# Tuning a minibinder against cytochrome c

The target is a cytochrome c from Gammaproteobacteria, or possibly one domain of it. The site is a mostly helical surface where methionines lie among lysines and arginines.

Target sequence: MKTSNYRALFFIAALLSFPLASFAEPGTRINISLDEPARAFVLKEMRGLLLGLQQMTAALASDDMETVAKAAKPLGMQMMRNVPKSLMQKLPKEFRKLGSSVHRDFDMIAQDAQDLEDSQHTLTQLSATLAKCVACHAIYQITAESNESR

Starting binder, 78 residues: EKTELTAEEFIAKMREKLEKGEDIYVISIGDDEFWLFVMDDDGMDQYYFKADEGQKEEAAEVQRAVEEVSRILRARRQ

In silico complex, binder last:
């Protein structure tokens, strides 16, 4: 009555030898594949938004609401004038809706900074707009199209 | 696609799209450049009017129309 479970011991040892972590790389973002000119355009716009955010927050720290309004306005919907139609057609619908919502938010920030001169109100608006930036960057990423023979 | 319009065409287009309940947004840039954005599920169409130096009265008329439509659009979202 000495039944050794060699298969059970062998299974346990084999399982301990397998890498366990290699299958759990979840949460890839949605790729937006763009050629070099389109990708460069988008990256330039993102740097412009970052610069505008820095200028607005520096002005807010000084309670300089005129400068807040002047920094916000160029980030509004007027920024969409420069987007080529061919690029717009490559962007997912939800990406476009979120993007236009962000640009409309900057129009409202510029208007309210000018009309109310209330730094706390502006900061609340900016916080809500930045939440949209965070959400979009959690969902999407821009990747370059392969261009091996071209 | 970006379509340049005259002042009269811009005002008419903006009001037409508003009446039809299309998803639109309008802006002014300075006192002489105006844009109408028409958004749908497939993309965004753009129309603009840019006044030259001889068109100050046209620019003022378009500015007033843009302000009126902007107030209507804000009221609808709130």
């Amino acid at each position: 009555m000495k039944t050794s479970n060699y298969r059970a011991l062998f299974f346990i040892a084999a399982l301990l030898s397998f890498p366990l972590a290699s299958f759990a790389e979840p949460g890839t973002r949605i790729n937006i594949s763009l050629d070099e000119p389109a990708r460069a355009f988008v990256l330039k716009e993102m740097r412009g938004l970052l610069l505008g955010l820095q200028q607005m927050t520096a002005a807010l720290a000084s309670d300089d609401m005129e400068t807040v309004a002047k920094a916000a306005k160029p980030l509004g919907m007027q920024m969409m004038r420069n987007v080529p139609k061919s690029l717009m057609q490559k962007l997912p619908k939800e990406f476009r809706k979120l993007g236009s919502s962000v640009h409309r938010d900057f129009d409202m920030i510029a208007q309210d900074a000018q009309d109310l001169e209330d730094s706390q109100h502006t900061l609340t608006q900016l916080s809500a707009t930045l939440a949209k930036c965070v959400a979009c960057h959690a969902i999407y990423q821009i990747t370059a199209e392969s261009n091996e023979s071209r | 696609e970006k379509t340049e319009l005259t002042a009269e065409e811009f005002i008419a287009k903006m009001r037409e799209k508003l009446e039809k309940g299309e998803d639109i947004y309008v802006i002014s840039i300075g006192d002489d450049e105006f844009w109408l954005f028409v958004m749908d599920d497939d993309g965004m169409d753009q129309y603009y009017f840019k006044a030259d130096e001889g068109q100050k009265e046209e620019a003022a008329e378009v500015q007033r129309a843009v302000e009126e439509v902007s107030r209507i659009l804000r009221a609808r979202r709130q």

Every structure and binding outcome here comes from computation, not from experiment.

The starting binder lays its sheet against the target. Binder Tyr25, Ile27 and Phe37 cover target Met77, while binder Ile29, Glu33 and Trp35 surround target Arg81. Each trial mutates the binder and is compared with the parent sequence, the best design so far.

## Trial 1: Glu33Lys and Asp42Thr

What happens when acids in strand 2 and a loop are replaced?

Result: The pair is predicted to impair binding. Binder Glu33 loses its salt bridge to target Arg81, position 42 no longer grazes target Arg96, and the binder docks differently. Lysine facing arginine could be repulsive, but neither mutation is tested alone.

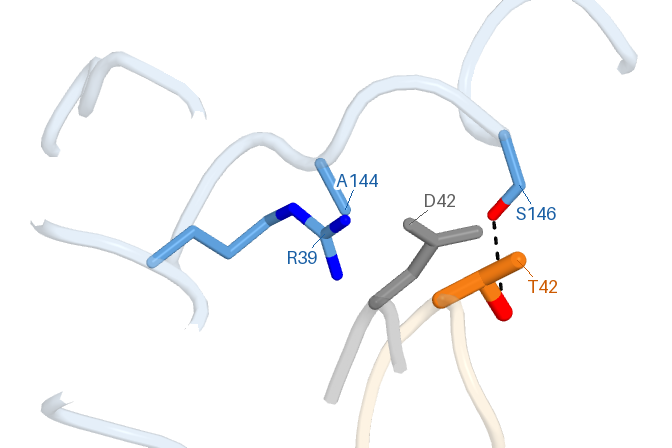
Asp42Thr with the old binder overlaid on the new pose, the old side chain in gray, the new in orange, and target Arg39, Ala144 and Ser146 in blue. The close-ups each come from a single predicted structure, whose polar contacts are dashed; the text counts only contacts that most of the models share.

## Trial 2: Phe37Met

How does a flexible side chain compare with a ring in strand 2?

Result: This variant is less likely to bind, by the model. Binder Phe37 rests on target Met77; methionine also reaches target Met80 and Arg81, and binder Gln46 meets that arginine too. The wider contact does not explain the loss, though a rigid ring may simply fit better.

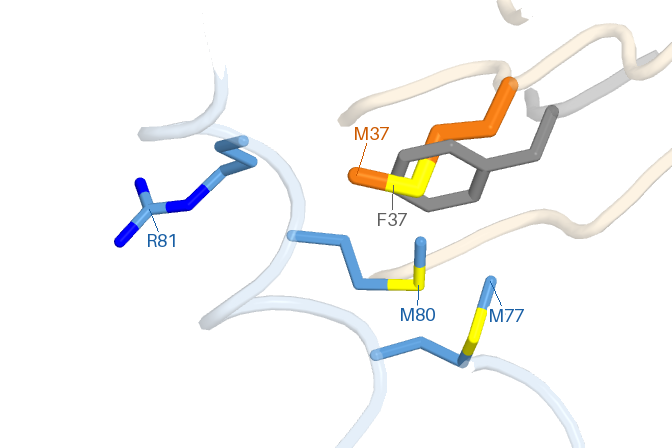
Phe37Met beside target Met77, Met80 and Arg81.

## Trial 3: Glu1Gln and Gly43Trp

What if the first side chain loses its charge and strand 3 gains a tryptophan?

Result: Together they are predicted to be strongly deleterious. Binder Glu1 lies against target Lys85 and binder Gly43 skims target Arg96 in the parent sequence, but the variant cannot be placed reliably. Tryptophan may disturb a backbone shape that suits glycine, although its share is unknown.

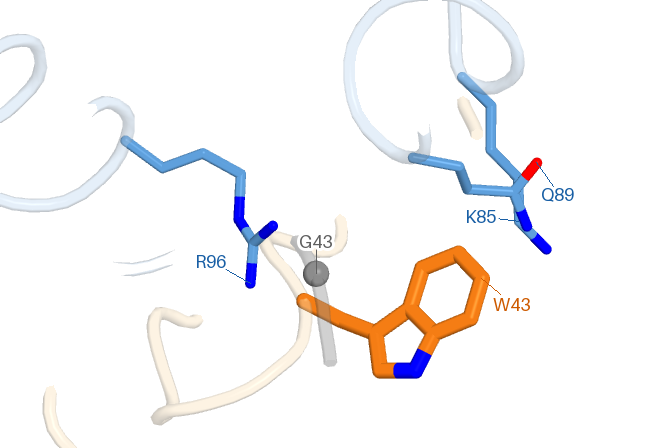
Gly43Trp with target Lys85, Gln89 and Arg96.

## Trial 4: Glu1Gln and Asp40Met

How does Glu1Gln fare alongside a methionine at the end of strand 2?

Result: The combination is expected to hurt. Binder position 1 leaves target Lys85, and the binder shifts so that position 40 brushes target Leu43 instead of Arg96. Losing two acids may reduce attraction to this basic site.

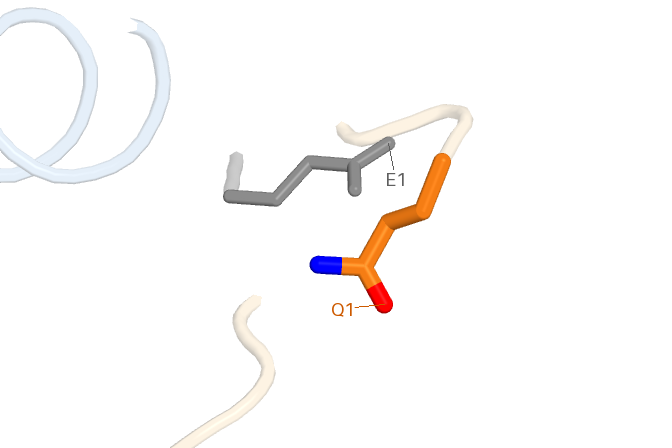
Glu1Gln with the old binder overlaid on the new pose and no target residue close enough to draw.

## Trial 5: Phe37Leu and Arg74Phe

What follows from removing a ring in strand 2 and adding one in helix 2?

Result: These mutations are predicted to impair binding. Binder Leu37 still touches target Met77, but position 74 loses target Met108. Target Arg81 trades contact with binder Ile29 for binder Gln46, and binder Met39 reaches target Met77. Either mutation could be responsible.

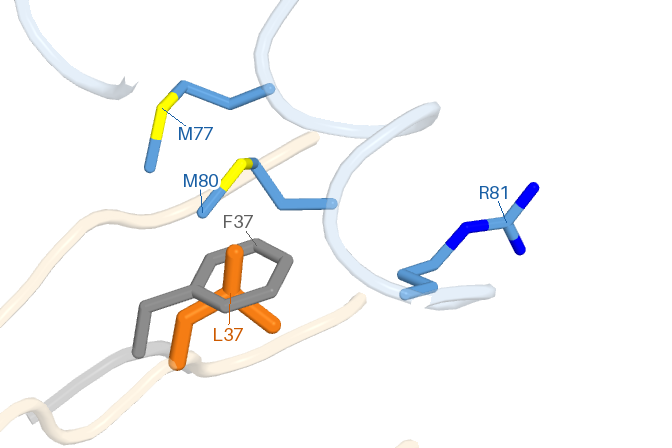
Phe37Leu beside target Met77, Met80 and Arg81.

## Trial 6: Trp35Ile

What does a smaller, branched side chain do in strand 2?

Result: Trp35Ile is predicted to be neutral and is not kept. Both side chains lie against target Arg81. Binder Asp45 gains a salt bridge to target Lys85, and binder Gln46 a hydrogen bond to the target Arg81 backbone. Either the large ring is dispensable or these gains offset its loss.

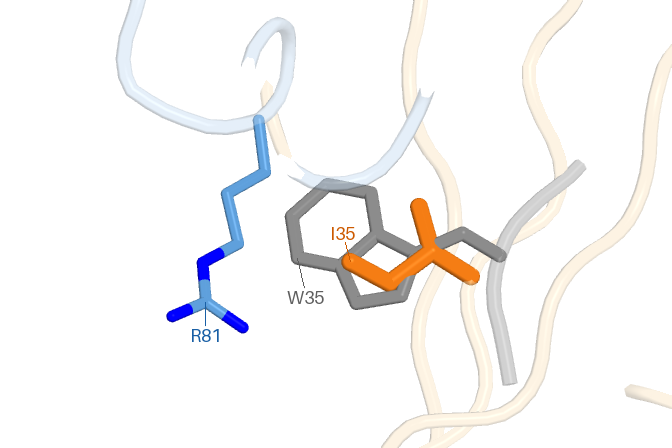
Trp35Ile next to target Arg81.

## Trial 7: Ile27Leu and Asp41Tyr

What if a branch moves in strand 1 while a loop acid becomes aromatic?

Result: The model makes this variant far less likely to bind. It has no dependable placement, whereas binder Ile27 sits on target Met77 and Gln78 in the parent sequence, and binder Asp41 touches target Lys93 and forms a backbone hydrogen bond with target Arg96. Either patch, or both, may be disrupted.

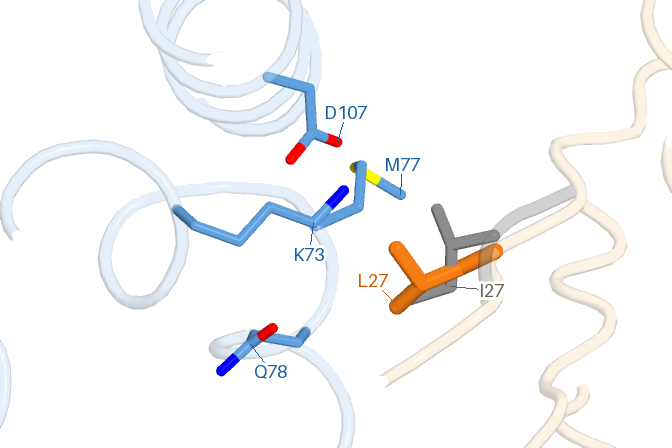
Ile27Leu with target Lys73, Met77, Gln78 and Asp107.

## Trial 8: Glu1Asp and Met39Glu

What comes of shortening the first acid and adding another in strand 2?

Result: The pair is predicted to improve binding, and both mutations enter the parent sequence. Where binder Met39 only grazes target Arg104, Glu39 forms a salt bridge with it and a hydrogen bond to target Ser100. Binder Arg77 also no longer holds its like charge near target Arg104. Binder Asp1 keeps the contact with target Lys85, so Glu39 seems the likelier contributor, though this trial does not separate them.

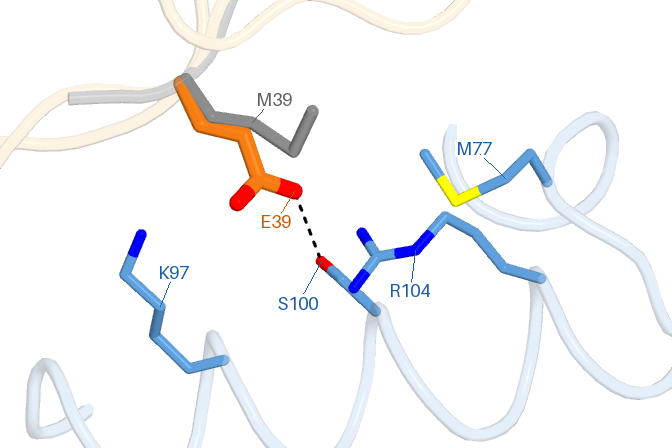
Met39Glu with target Met77, Lys97, Ser100 and Arg104.

## Trial 9: Asp1His and Ile29Thr

How do a terminal histidine and a threonine in strand 1 fare?

Result: They are expected to hurt. Binder His1 still meets target Lys85, while Thr29 keeps target Gln78 but loses target Arg81. New contacts from binder Phe37, Asp40 and Arg74 do not compensate. Less nonpolar cover for the arginine, or the missing acid, may be the cost.

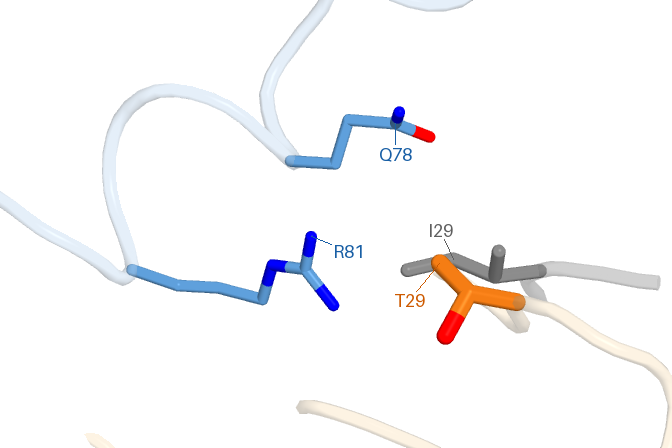
Ile29Thr beside target Gln78 and Arg81.

## Trial 10: Asp42Glu

Does the length of this loop acid matter?

Result: Asp42Glu is predicted to be neutral, so the parent sequence stands. Aspartate skims target Gln89 and Arg96, and glutamate skims only the latter. The charge is preserved at a peripheral position, which probably explains the indifference.

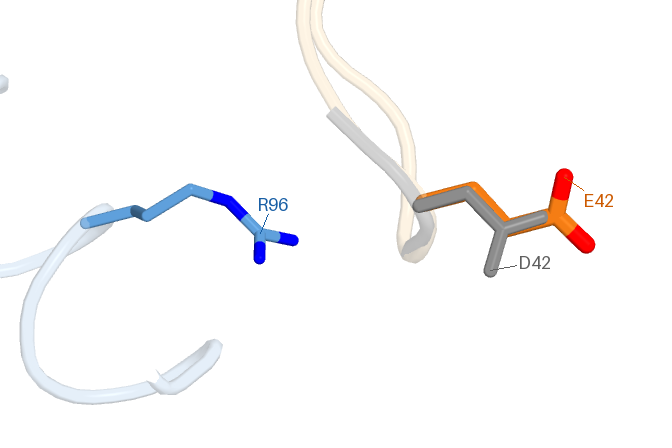
Asp42Glu near target Arg96.

## Trial 11: Gln46Lys

What happens when an amide in strand 3 becomes a positively charged amine?

Result: Gln46Lys is predicted to be beneficial and joins the parent sequence. Binder Gln46 hydrogen-bonds to the backbone of target Met80; lysine bonds to the backbones of target Met80, Arg81 and Val83 and lies along Arg81. Binder Phe37 also gains that arginine, while binder Lys2 loses its bond to it. The amine probably suits the carbonyl oxygens exposed where the target helix ends, even on a basic surface.

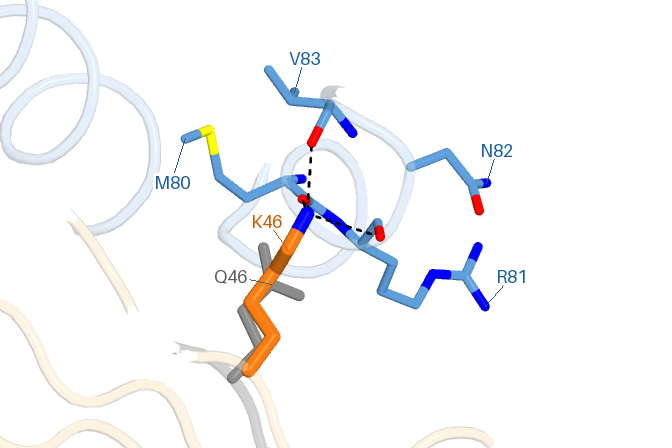
Gln46Lys with target Met80, Arg81, Asn82 and Val83.

## Trial 12: Glu67Asp

What does shortening an acid in helix 2 do?

Result: It is expected neither to help nor to hurt, and is left out. Neither side chain has a lasting contact with the target.

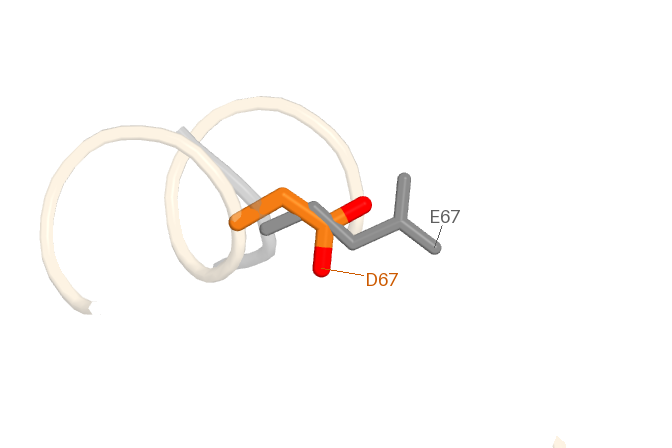
Glu67Asp, with no target residue near enough to show.

## Trial 13: Asp40Thr

How does threonine compare with aspartate at the end of strand 2?

Result: Asp40Thr is predicted to impair binding severely. The variant has no trustworthy docking position, yet binder Asp40 makes no stable target contact, so contacts do not explain this. Aspartate may support the neighboring turn or supply useful negative charge.

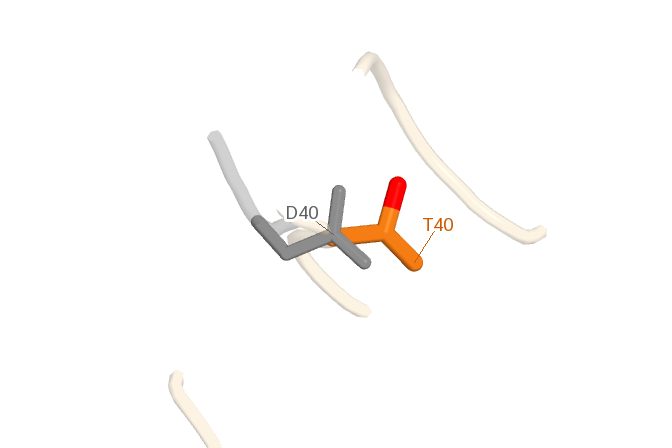
Asp40Thr with the variant overlaid on the earlier design's pose and no target residue within drawing range.

## Trial 14: Glu39Gln

What if this strand 2 acid becomes an amide of similar size?

Result: The mutation is predicted to be strongly deleterious. The bonds to target Ser100 and Arg104 vanish, and the binder relocates, its Gln39 just brushing target Thr28. This suggests that the carboxylate anchors the parent sequence. Charge cannot be the whole story, since the starting binder occupies the site with uncharged Met39.

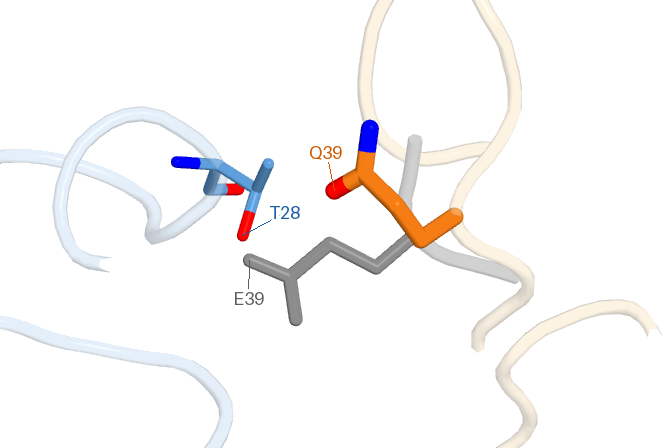
Glu39Gln near target Thr28, with the old binder overlaid on the new pose.

## Trial 15: Arg15Ile and Gln63Ser

What follows from one mutation in each helix?

Result: The variant is about as likely to bind, by the model, and is not adopted. Neither position engages the target before or after. Binder Arg77 again approaches the like charge of target Arg104, without evident net cost.

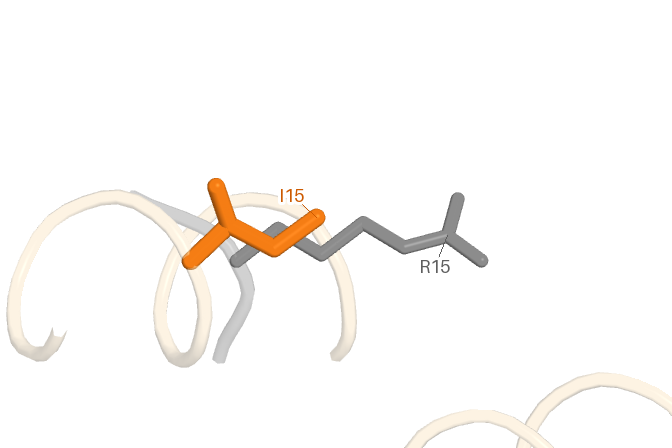
Arg15Ile, with no target residue close enough to draw.

## Trial 16: Glu9Gln and Ala60Glu

What if helix 1 loses an acid and helix 2 gains one?

Result: The exchange is predicted to be neutral, leaving the parent sequence unchanged. Net charge is preserved, and neither position holds a target contact in either form.

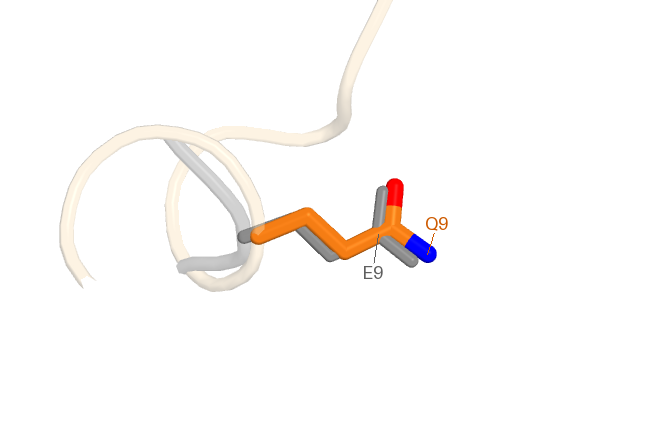
Glu9Gln, with no target residue near enough to appear.

## Trial 17: Ile29Gln and Asp41Trp

How do a polar residue in strand 1 and a large ring in the loop fare?

Result: Together they are expected to hurt. Binder Gln29 stays against target Arg81 and now hydrogen-bonds to target Gln78. Binder Trp41 only grazes target Arg96, giving up aspartate's backbone hydrogen bond there and its salt bridge to target Lys93. Those losses are a plausible cause, though not isolated.

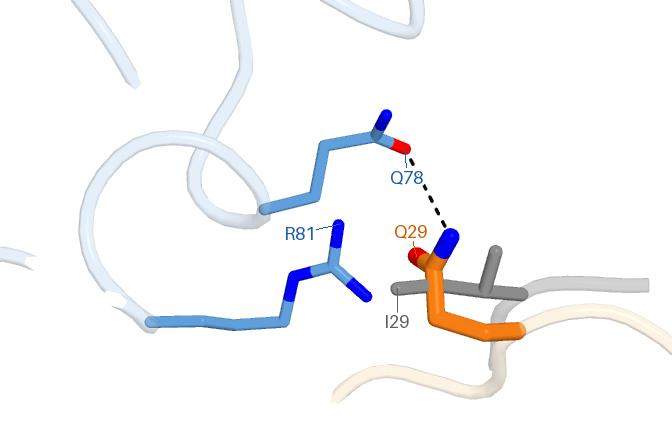
Ile29Gln beside target Gln78 and Arg81.

## Trial 18: Phe37Leu

What does this strand 2 leucine do on its own?

Result: Phe37Leu is predicted to impair binding and is dropped. Phenylalanine spans target Met77, Met80 and Arg81, while leucine reaches only Met77. Binder Glu39 loses its salt bridge, binder Tyr25 moves its hydrogen bond from target Asp107 to Arg104, and binder Ser28 gains a backbone bond to target Lys73. With methionine also disfavored, the ring's shape seems to matter beyond hydrophobicity.

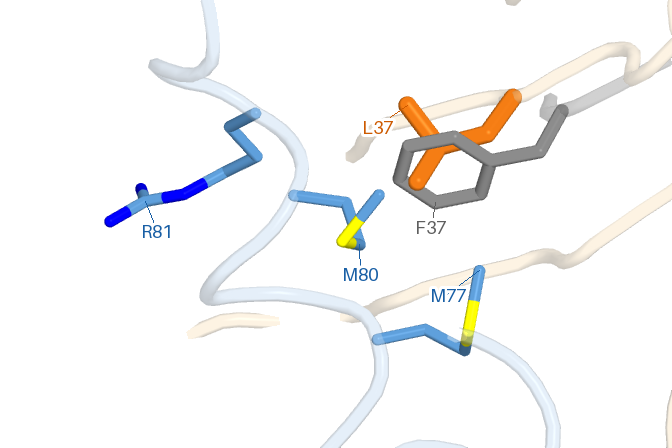
Phe37Leu with target Met77, Met80 and Arg81.

## The design with Glu1Asp, Met39Glu and Gln46Lys

The best design carries these three mutations and is far more likely to bind than the start, by the model, with a confidently predicted interface.

Final sequence: DKTELTAEEFIAKMREKLEKGEDIYVISIGDDEFWLFVEDDDGMDKYYFKADEGQKEEAAEVQRAVEEVSRILRARRQ

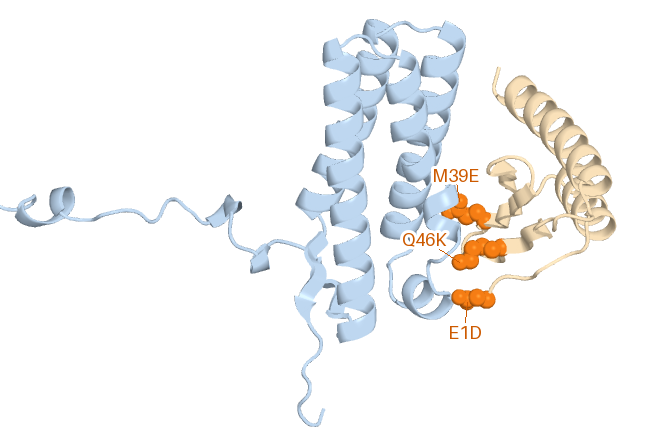
The whole final complex, with the target pale blue, the binder pale orange and side chains that differ from the start as orange spheres.

## What does this target want from a binder?

The predictions favor a nonpolar sheet face over target Met77 and Met80, supplied by binder Tyr25, Ile27, Phe37 and Met44, with phenylalanine preferred to leucine or methionine at 37. Around target Arg81, they favor keeping binder Ile29 and Glu33, while position 35 accepts tryptophan or isoleucine.

At the edges, they favor well-placed charges: binder Glu39 for target Ser100 and Arg104, binder Asp41 for target Lys93, and binder Lys46 for the target backbone at Met80, Arg81 and Val83.

They disfavor glutamine at binder position 39 and replacing binder Asp40, despite its lack of contacts. Bulky rings at binder positions 41 and 43 and loss of the acid at position 1 also look risky, though that evidence comes only from paired mutations. The helix mutations away from the interface leave predicted binding about the same.